User: What surface does my 85-residue minibinder cover on its target, a bacterial chemotaxis phosphatase CheX-like domain-containing protein?

Target: MSGEMMKVMHQAISDVMNKMFFLPVQVNAKEFSMREWFSTELRLFGATVSLTGGTLKGSSYLLIPAGVVKEMTANFLGVAEKEINVQQEGDTVKEALNMVTGNMLSQFDKKGLLRIGIPQLIGESDLSAGKLDQFNKGAIFIETEHSRMAAGIVMNSADKR

Starting design: MKVKALTYFGLEITVELFEEDDKKFVKSIFKTKGGRTRTFFAEVDDEDFDELKERIKEDVENNGKLSVDVDGKFYRLNIKKVKIV

Predicted complex (target, then binder):
């Protein structure tokens, strides 16, 4: 597991959330399970994107409570929260993941060997409390002023066993 | 140089590299479907200007991504379409 990749990912998350979504965040360095982290949250949005290049395969993801997504979407689009629909919220999470992943790769993969796929929403059934621990590997636990979110990045190679 | 791009989720991006009074600048404009605009503007040195220009030319030729400057950091964004204007 690359400590440099995680460090760059931490920085990318903070930069993007602050500058594009006006949502200051801080990484919590303690280890949690995803189920523990979101135990008080009723509904999450999730997005994932594939990373591919040569023998490398991986993914990155965001998991964000619905209340935080509504705030992000209002900030991003410049509209009142009551005027936001669920499609706009999904698009916002996907765009946030596109930006975070792209920011991270611009620094970590300077040679451009990795390609970013098109971000997609994680289905609601995969975000239920009983299934959240599928996202524990490579997890990054993130605090906002009033809530929490999570991100992750996982990379595998043909040389990994 | 002026480049326009569109992400898969409706974000419009304009990147402009220009010179004025022997100084070099980069301007990045992000416009959302809701009409909110974010503008980043910076003076850059010759090396960074040339590097970004070359990255953008490669991005346009290879399609599918665009290097932009956001407050002094380069981002590589997944793009539906891109062209030099």
């Amino acid at each position: 597991m690359s400590g440099e990749m995680m460090k760059v990912m931490h920085q990318a998350i903070s930069d993007v959330m602050n500058k594009m979504f006006f949502l200051p965040v801080q990484v919590n360095a303690k280890e949690f399970s995803m189920r523990e982290w979101f135990s008080t949250e009723l509904r999450l949005f999730g997005a994932t994107v594939s990373l591919t290049g040569g023998t490398l395969k991986g993914s990155s993801y965001l998991l964000i409570p619905a209340g935080v997504v509504k705030e992000m979407t209002a900030n991003f689009l410049g509209v009142a929260e009551k005027e936001i629909n669920v499609q706009q919220e999904g698009d916002t999470v996907k765009e946030a993941l596109n930006m975070v992943t792209g920011n991270m790769l611009s620094q970590f993969d300077k040679k451009g060997l990795l390609r970013i796929g098109i971000p997609q929403l994680i289905g609601e059934s995969d975000l239920s409390a009983g299934k959240l621990d599928q996202f524990n590997k490579g997890a990054i636990f993130i605090e906002t002023e009033h809530s929490r979110m999570a991100a992750g990045i996982v990379m595998n190679s043909a040389d990994k066993r | 140089m002026k480049v326009k791009a569109l992400t898969y989720f409706g974000l419009e991006i304009t990147v402009e590299l220009f010179e004025e009074d022997d100084k070099k600048f980069v301007k990045s404009i992000f416009k959302t479907k809701g009409g909110r605009t974010r503008t980043f503007f910076a003076e850059v040195d010759d090396e960074d200007f040339d590097e970004l220009k070359e990255r953008i030319k490669e991005d346009v030729e290879n399609n599918g991504k665009l290097s932009v400057d956001v407050d002094g950091k380069f981002y590589r964004l997944n793009i539906k379409k891109v062209k030099i204007v």

Model: The binder's strands and loops lie across target helices and neighboring loops, a surface mixing hydrophobic side chains, charges and exposed backbone. All structures and outcomes here are computed, and none has been checked by experiment.

User: What happens with Thr7→Ile in the binder's first strand?

Model: Thr7 rests against target Glu95 and hydrogen-bonds to it. The candidate is predicted to bind far worse than the start. Isoleucine still touches Glu95 but has no hydroxyl, probably leaving the carboxylate short of a partner.

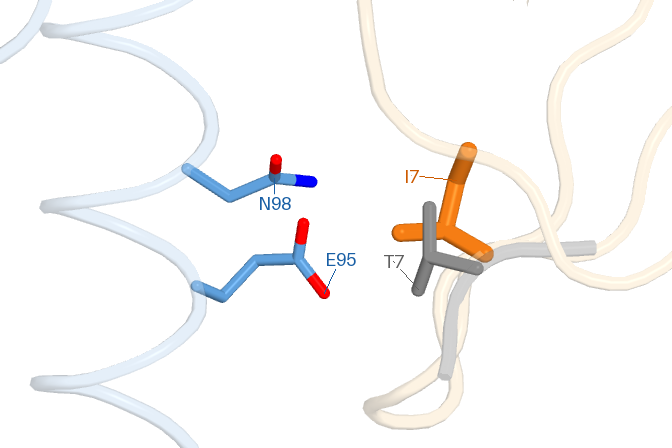
Thr7→Ile, with the old side chain gray, the new one orange, and target Glu95 and Asn98 blue. Here and below, any dashes link polar atoms that lie close in one sampled model; the text goes by what most predictions agree on, which may be fewer bonds.

User: And Arg36→Trp, in strand 4?

Model: Arg36 hydrogen-bonds to the target's Asn75 backbone and lies against Phe76, Leu77 and Gly78. This candidate ranks lower. Tryptophan keeps the bond and trades Gly78 for target Met20. Its rigid bulk may fit poorly, though the contacts show no clear cause.

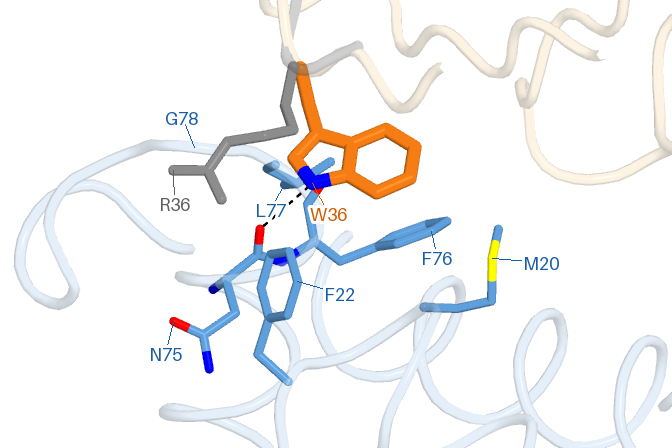
Arg36→Trp near target Met20, Asn75, Phe76 and Leu77.

User: What about Thr32→Val, in strand 3?

Model: Thr32 touches target Phe76 and Leu77 and hydrogen-bonds to the Phe76 backbone. The edit is predicted to be harmful. Valine, nearly the same shape, touches both residues but cannot form the bond, which suggests that the hydroxyl matters.

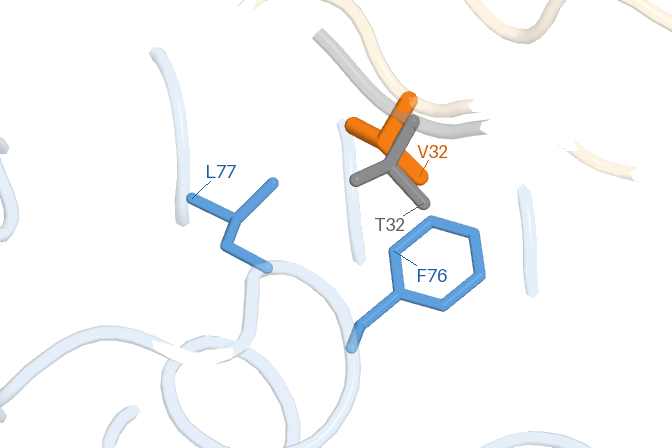
Thr32→Val beside target Phe76 and Leu77.

User: How does Arg36→Ala fare?

Model: It removes the arginine that spans target Asn75 through Gly78. The ranking is about the same. Alanine touches only target Leu77, while binder Arg38 settles against target Met20. Arginine seems dispensable, so tryptophan's penalty probably came from what it added.

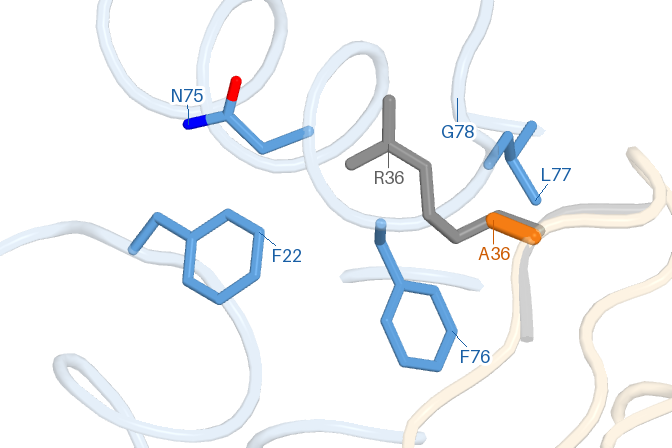
Arg36→Ala near target Asn75, Phe76, Leu77 and Gly78.

User: And Tyr75→Gln, in strand 6?

Model: Tyr75 contacts target Val16 and Asn103, hydrogen-bonding to the latter. The edit is predicted to be harmless, without any gain. Glutamine merely touches Asn103, so neither the ring nor its hydrogen bond appears essential.

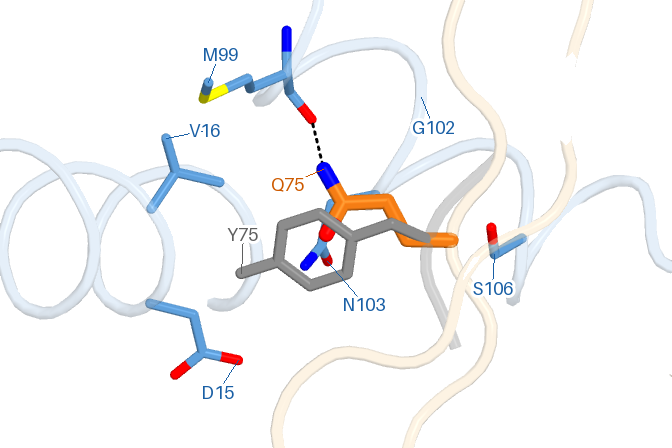
Tyr75→Gln with target Val16, Met99 and Asn103.

User: What does Phe9→Trp do?

Model: Phe9 reaches from a binder loop to target Asp91, Lys94, Glu95 and Pro119. Predicted binding is essentially unchanged, so the start remains the working design. Tryptophan keeps those neighbors and adds target Asn98, suggesting room for a larger ring but little reward.

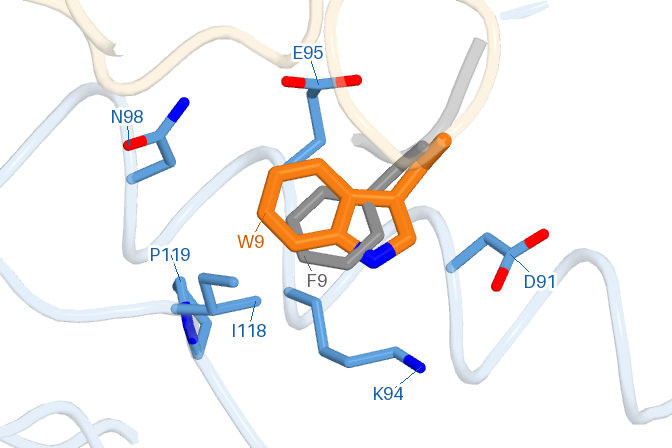
Phe9→Trp among target Asp91, Lys94, Glu95, Asn98 and Pro119.

User: What about Phe74→Glu, in strand 6?

Model: Phe74 hydrogen-bonds to target Ser106 through its backbone. The candidate ranks higher and becomes the working design. Glutamate keeps that bond and also leans on Ser106, while binder Arg76 gains contact with target Gly102. The strand may sit more snugly without the ring.

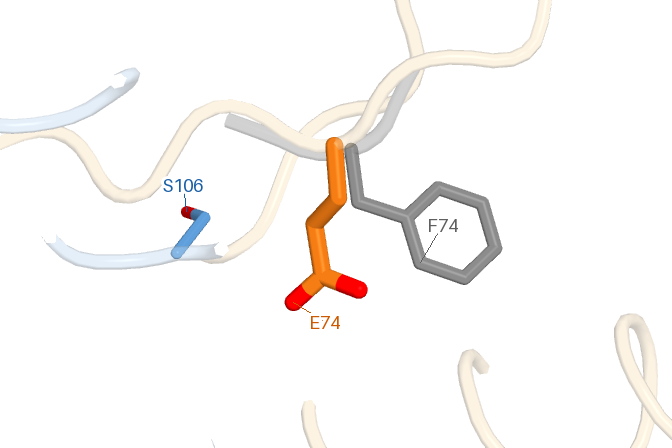
Phe74→Glu beside target Ser106.

User: And Glu74→Leu?

Model: Glu74 touches target Ser106 and holds that backbone bond. The two designs rank about equally, so glutamate stays. Leucine preserves both interactions, although binder Arg76 loses a backbone hydrogen bond to Ser106. Negative charge therefore seems unnecessary here.

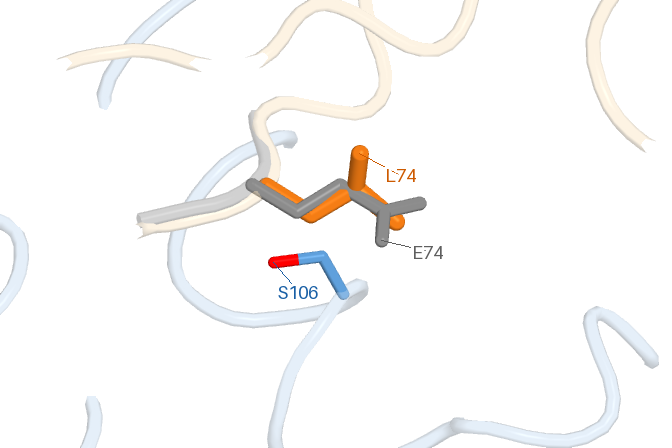
Glu74→Leu beside target Ser106.

User: How about Thr32→Leu?

Model: Thr32 sits against target Phe76 and Leu77, bonded to the Phe76 backbone. By the model, this candidate is far less likely to bind. Leucine touches both but loses the bond, and binder Leu11 loses contact with Phe76. Extra bulk probably compounds the missing hydroxyl.

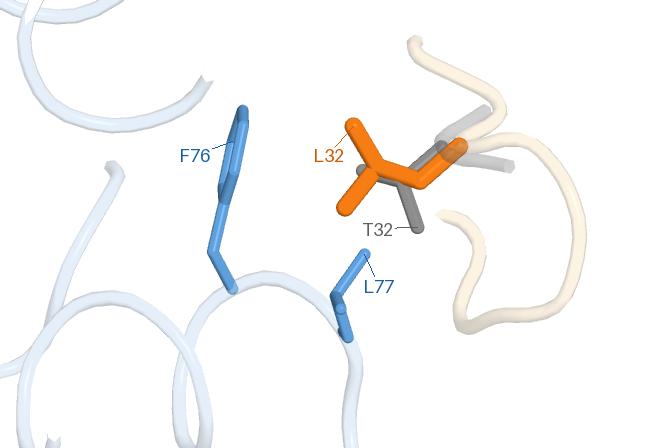
Thr32→Leu beside target Phe76 and Leu77.

User: What happens with Lys65→Glu, in strand 5?

Model: Lys65 has no lasting contact with the target. The edit is predicted to be helpful and joins Glu74 in the working design. Glutamate touches target Ile116 and hydrogen-bonds to its backbone. Binder Arg76 gains a bond to the target's Leu114 backbone but stops resting on Gly102, and binder Asn78 reaches target Ile118. Unlike lysine, a carboxylate can accept a hydrogen bond from a backbone NH, which plausibly secures this target loop.

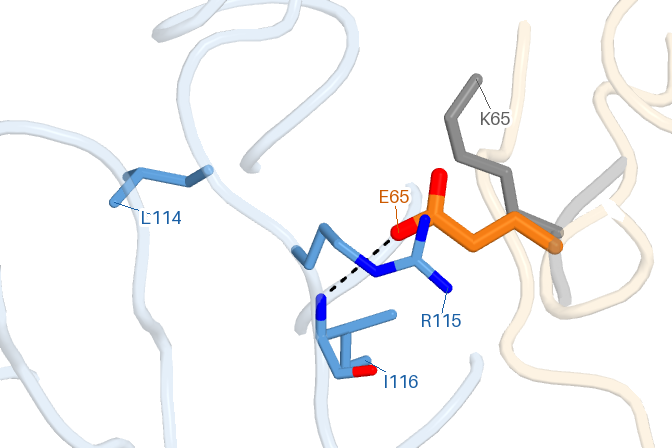
Lys65→Glu near target Leu114, Arg115 and Ile116.

User: And Asn78→Tyr, in strand 6?

Model: Asn78 hydrogen-bonds to the backbone of target Ile116 and Gly117 and touches Ile118, while its own backbone bonds to target Asn98. The candidate ranks far worse. Tyrosine keeps the Asn98 bond and lies against target Leu105 and Ile116, but the bonds to the loop vanish, including those from binder Glu65 and Arg76. The ring apparently disrupts a network that the compact amide supports.

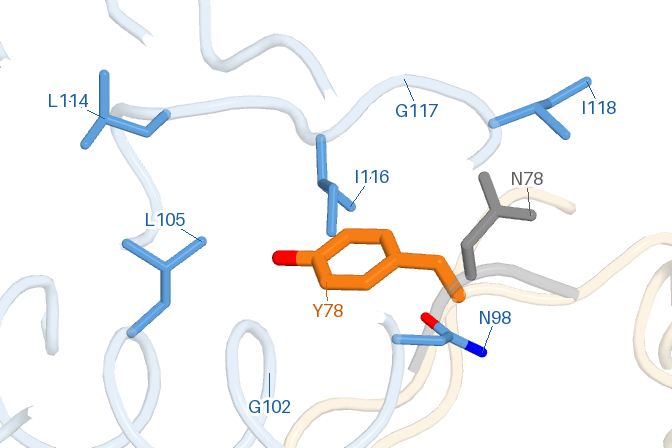
Asn78→Tyr with target Asn98, Leu105, Ile116 and Gly117.

User: What does Phe9→Leu do?

Model: The ring lies among target Asp91, Lys94, Glu95 and Pro119. This candidate is predicted to bind much worse. Leucine misses Pro119. Among other shifts, binder Thr32 loses its bond to target Phe76, and binder Val70 leaves target Met20. Since tryptophan is tolerated, the site probably needs an aromatic ring's reach.

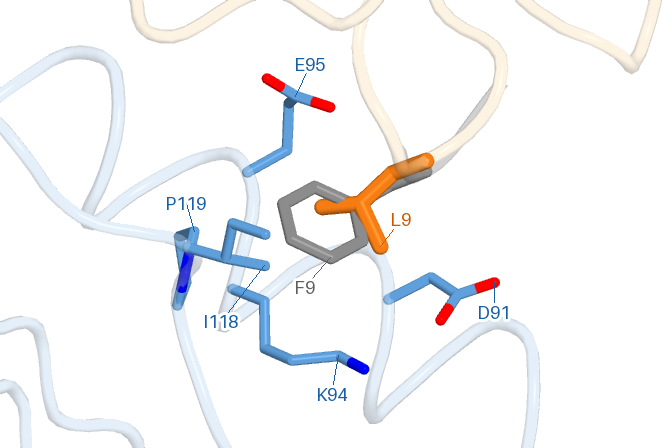
Phe9→Leu among target Asp91, Lys94, Glu95 and Pro119.

User: What about Thr7→His?

Model: Thr7 supplies a hydrogen bond to target Glu95. The candidate ranks far lower. The model cannot place it reliably, so its contacts are unknown. Taken with isoleucine, this suggests the position needs a side chain both small and polar.

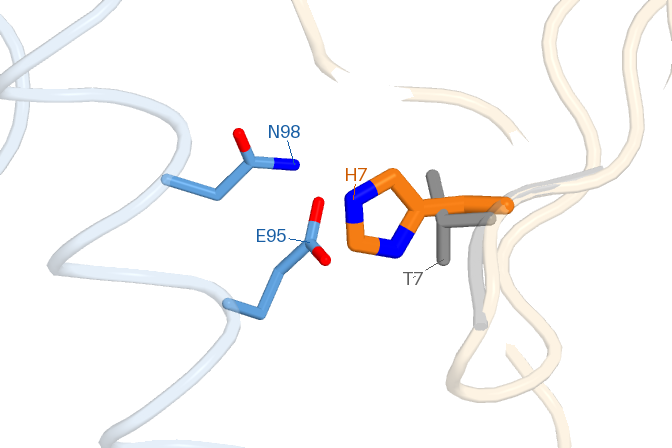
Thr7→His near target Glu95 and Asn98.

User: And Phe30→Leu, in strand 3?

Model: Phe30 rests on target Met20. The ranking hardly moves, and phenylalanine stays. Leucine still meets Met20, which may be all this position requires. Binder Leu11 and Arg36 lose packing against target Phe76 and Asn75, respectively. Binder Thr32 also loses its hydrogen bond, so that loss is not always costly.

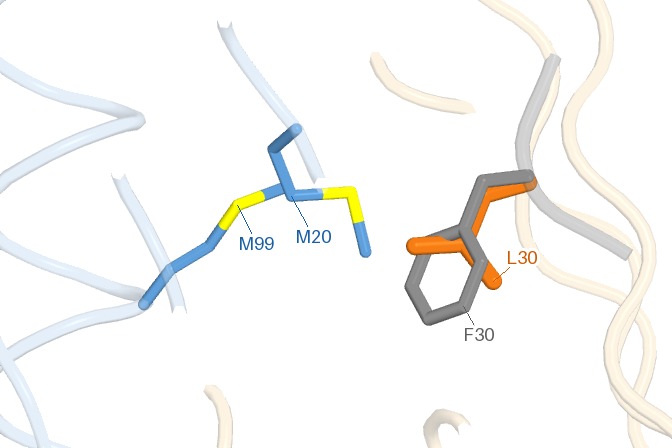
Phe30→Leu near target Met20 and Met99.

User: How does Glu74→Leu fare with Glu65 present?

Model: Glu74 still touches target Ser106 and bonds to it through the backbone. The candidate is predicted to bind better, and Leu74 enters the working design. Leucine keeps only the backbone bond, while binder Arg76 regains its packing against target Gly102 and loses its backbone bond to Ser106. Recovering Gly102 may explain the gain, since that contact was already present when this edit made no difference.

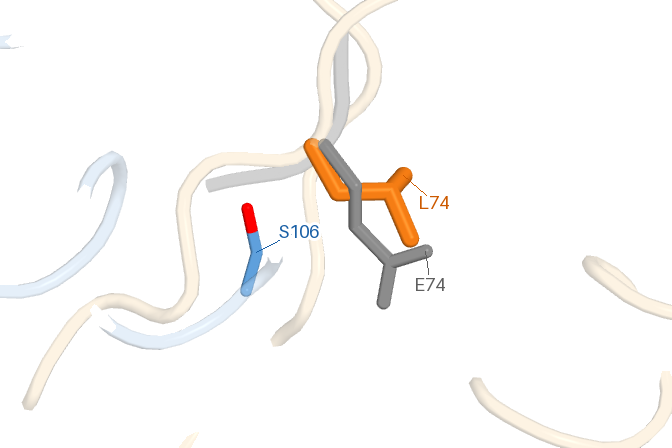
Glu74→Leu next to target Ser106.

User: And Phe9→Leu in this working design?

Model: Phe9 still contacts target Asp91, Lys94, Glu95 and Pro119. The edit is again predicted to be very harmful. The Pro119 contact and binder Thr32's hydrogen bond disappear as before, and target Asp15 swaps a bond from binder Tyr75 for a salt bridge with binder Lys73. That salt bridge apparently cannot make up for the ring.

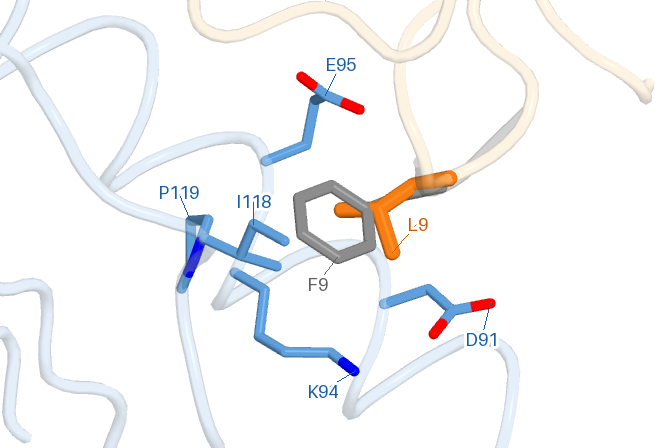
Phe9→Leu with target Asp91, Lys94, Glu95 and Pro119.

User: What about Phe30→Leu here?

Model: Phe30 still lies against target Met20. The candidate ranks about level and is not carried forward. Leucine keeps that contact, and binder Glu65 gains a salt bridge with target Arg115, while target Phe76 loses binder Leu11's contact and Thr32's bond. Either hydrophobic side chain seems adequate.

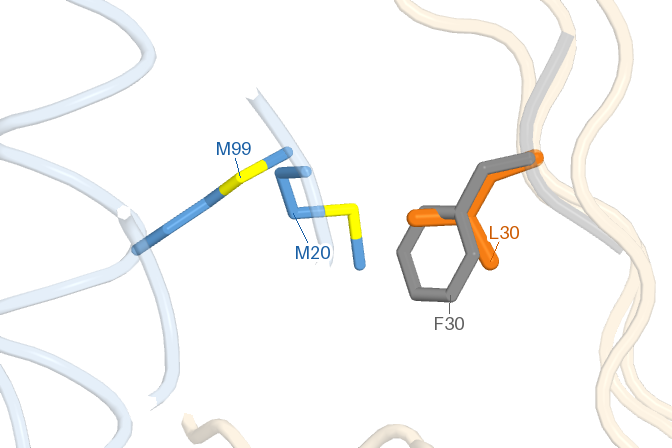
Phe30→Leu with target Met20 and Met99.

User: Which design is best overall?

Model: The one carrying Lys65→Glu and Phe74→Leu, the latter reached by way of glutamate. It is predicted to bind far better than the start, with a confidently modelled interface.

Its sequence: MKVKALTYFGLEITVELFEEDDKKFVKSIFKTKGGRTRTFFAEVDDEDFDELKERIKEDVENNGELSVDVDGKLYRLNIKKVKIV

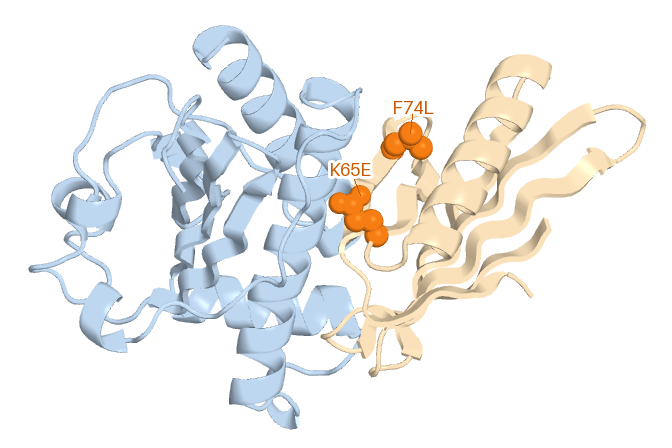
The whole complex, with the target pale blue, the binder pale orange, and binder Glu65 and Leu74 as orange spheres.

User: So what does this target want from a binder?

Model: The predictions favor polar partners for the target's loop backbone from Leu114 to Gly117: glutamate at binder position 65 and asparagine at 78, alongside Arg76, which no edit tests. Around target Glu95, they favor a small hydroxyl-bearing residue at binder position 7 and an aromatic ring at 9 that reaches target Pro119. Threonine suits position 32, beside target Phe76.

Elsewhere they allow more freedom, tolerating leucine at binder position 30, alanine at 36 and glutamine at 75. At 74, leucine is favored once Glu65 is present, so a neutral edit can deserve another look after the design changes. They argue against isoleucine or histidine at 7, leucine at 9, valine or leucine at 32, tryptophan at 36 and tyrosine at 78, and especially against trading a compact hydrogen-bonding side chain for a bulkier one.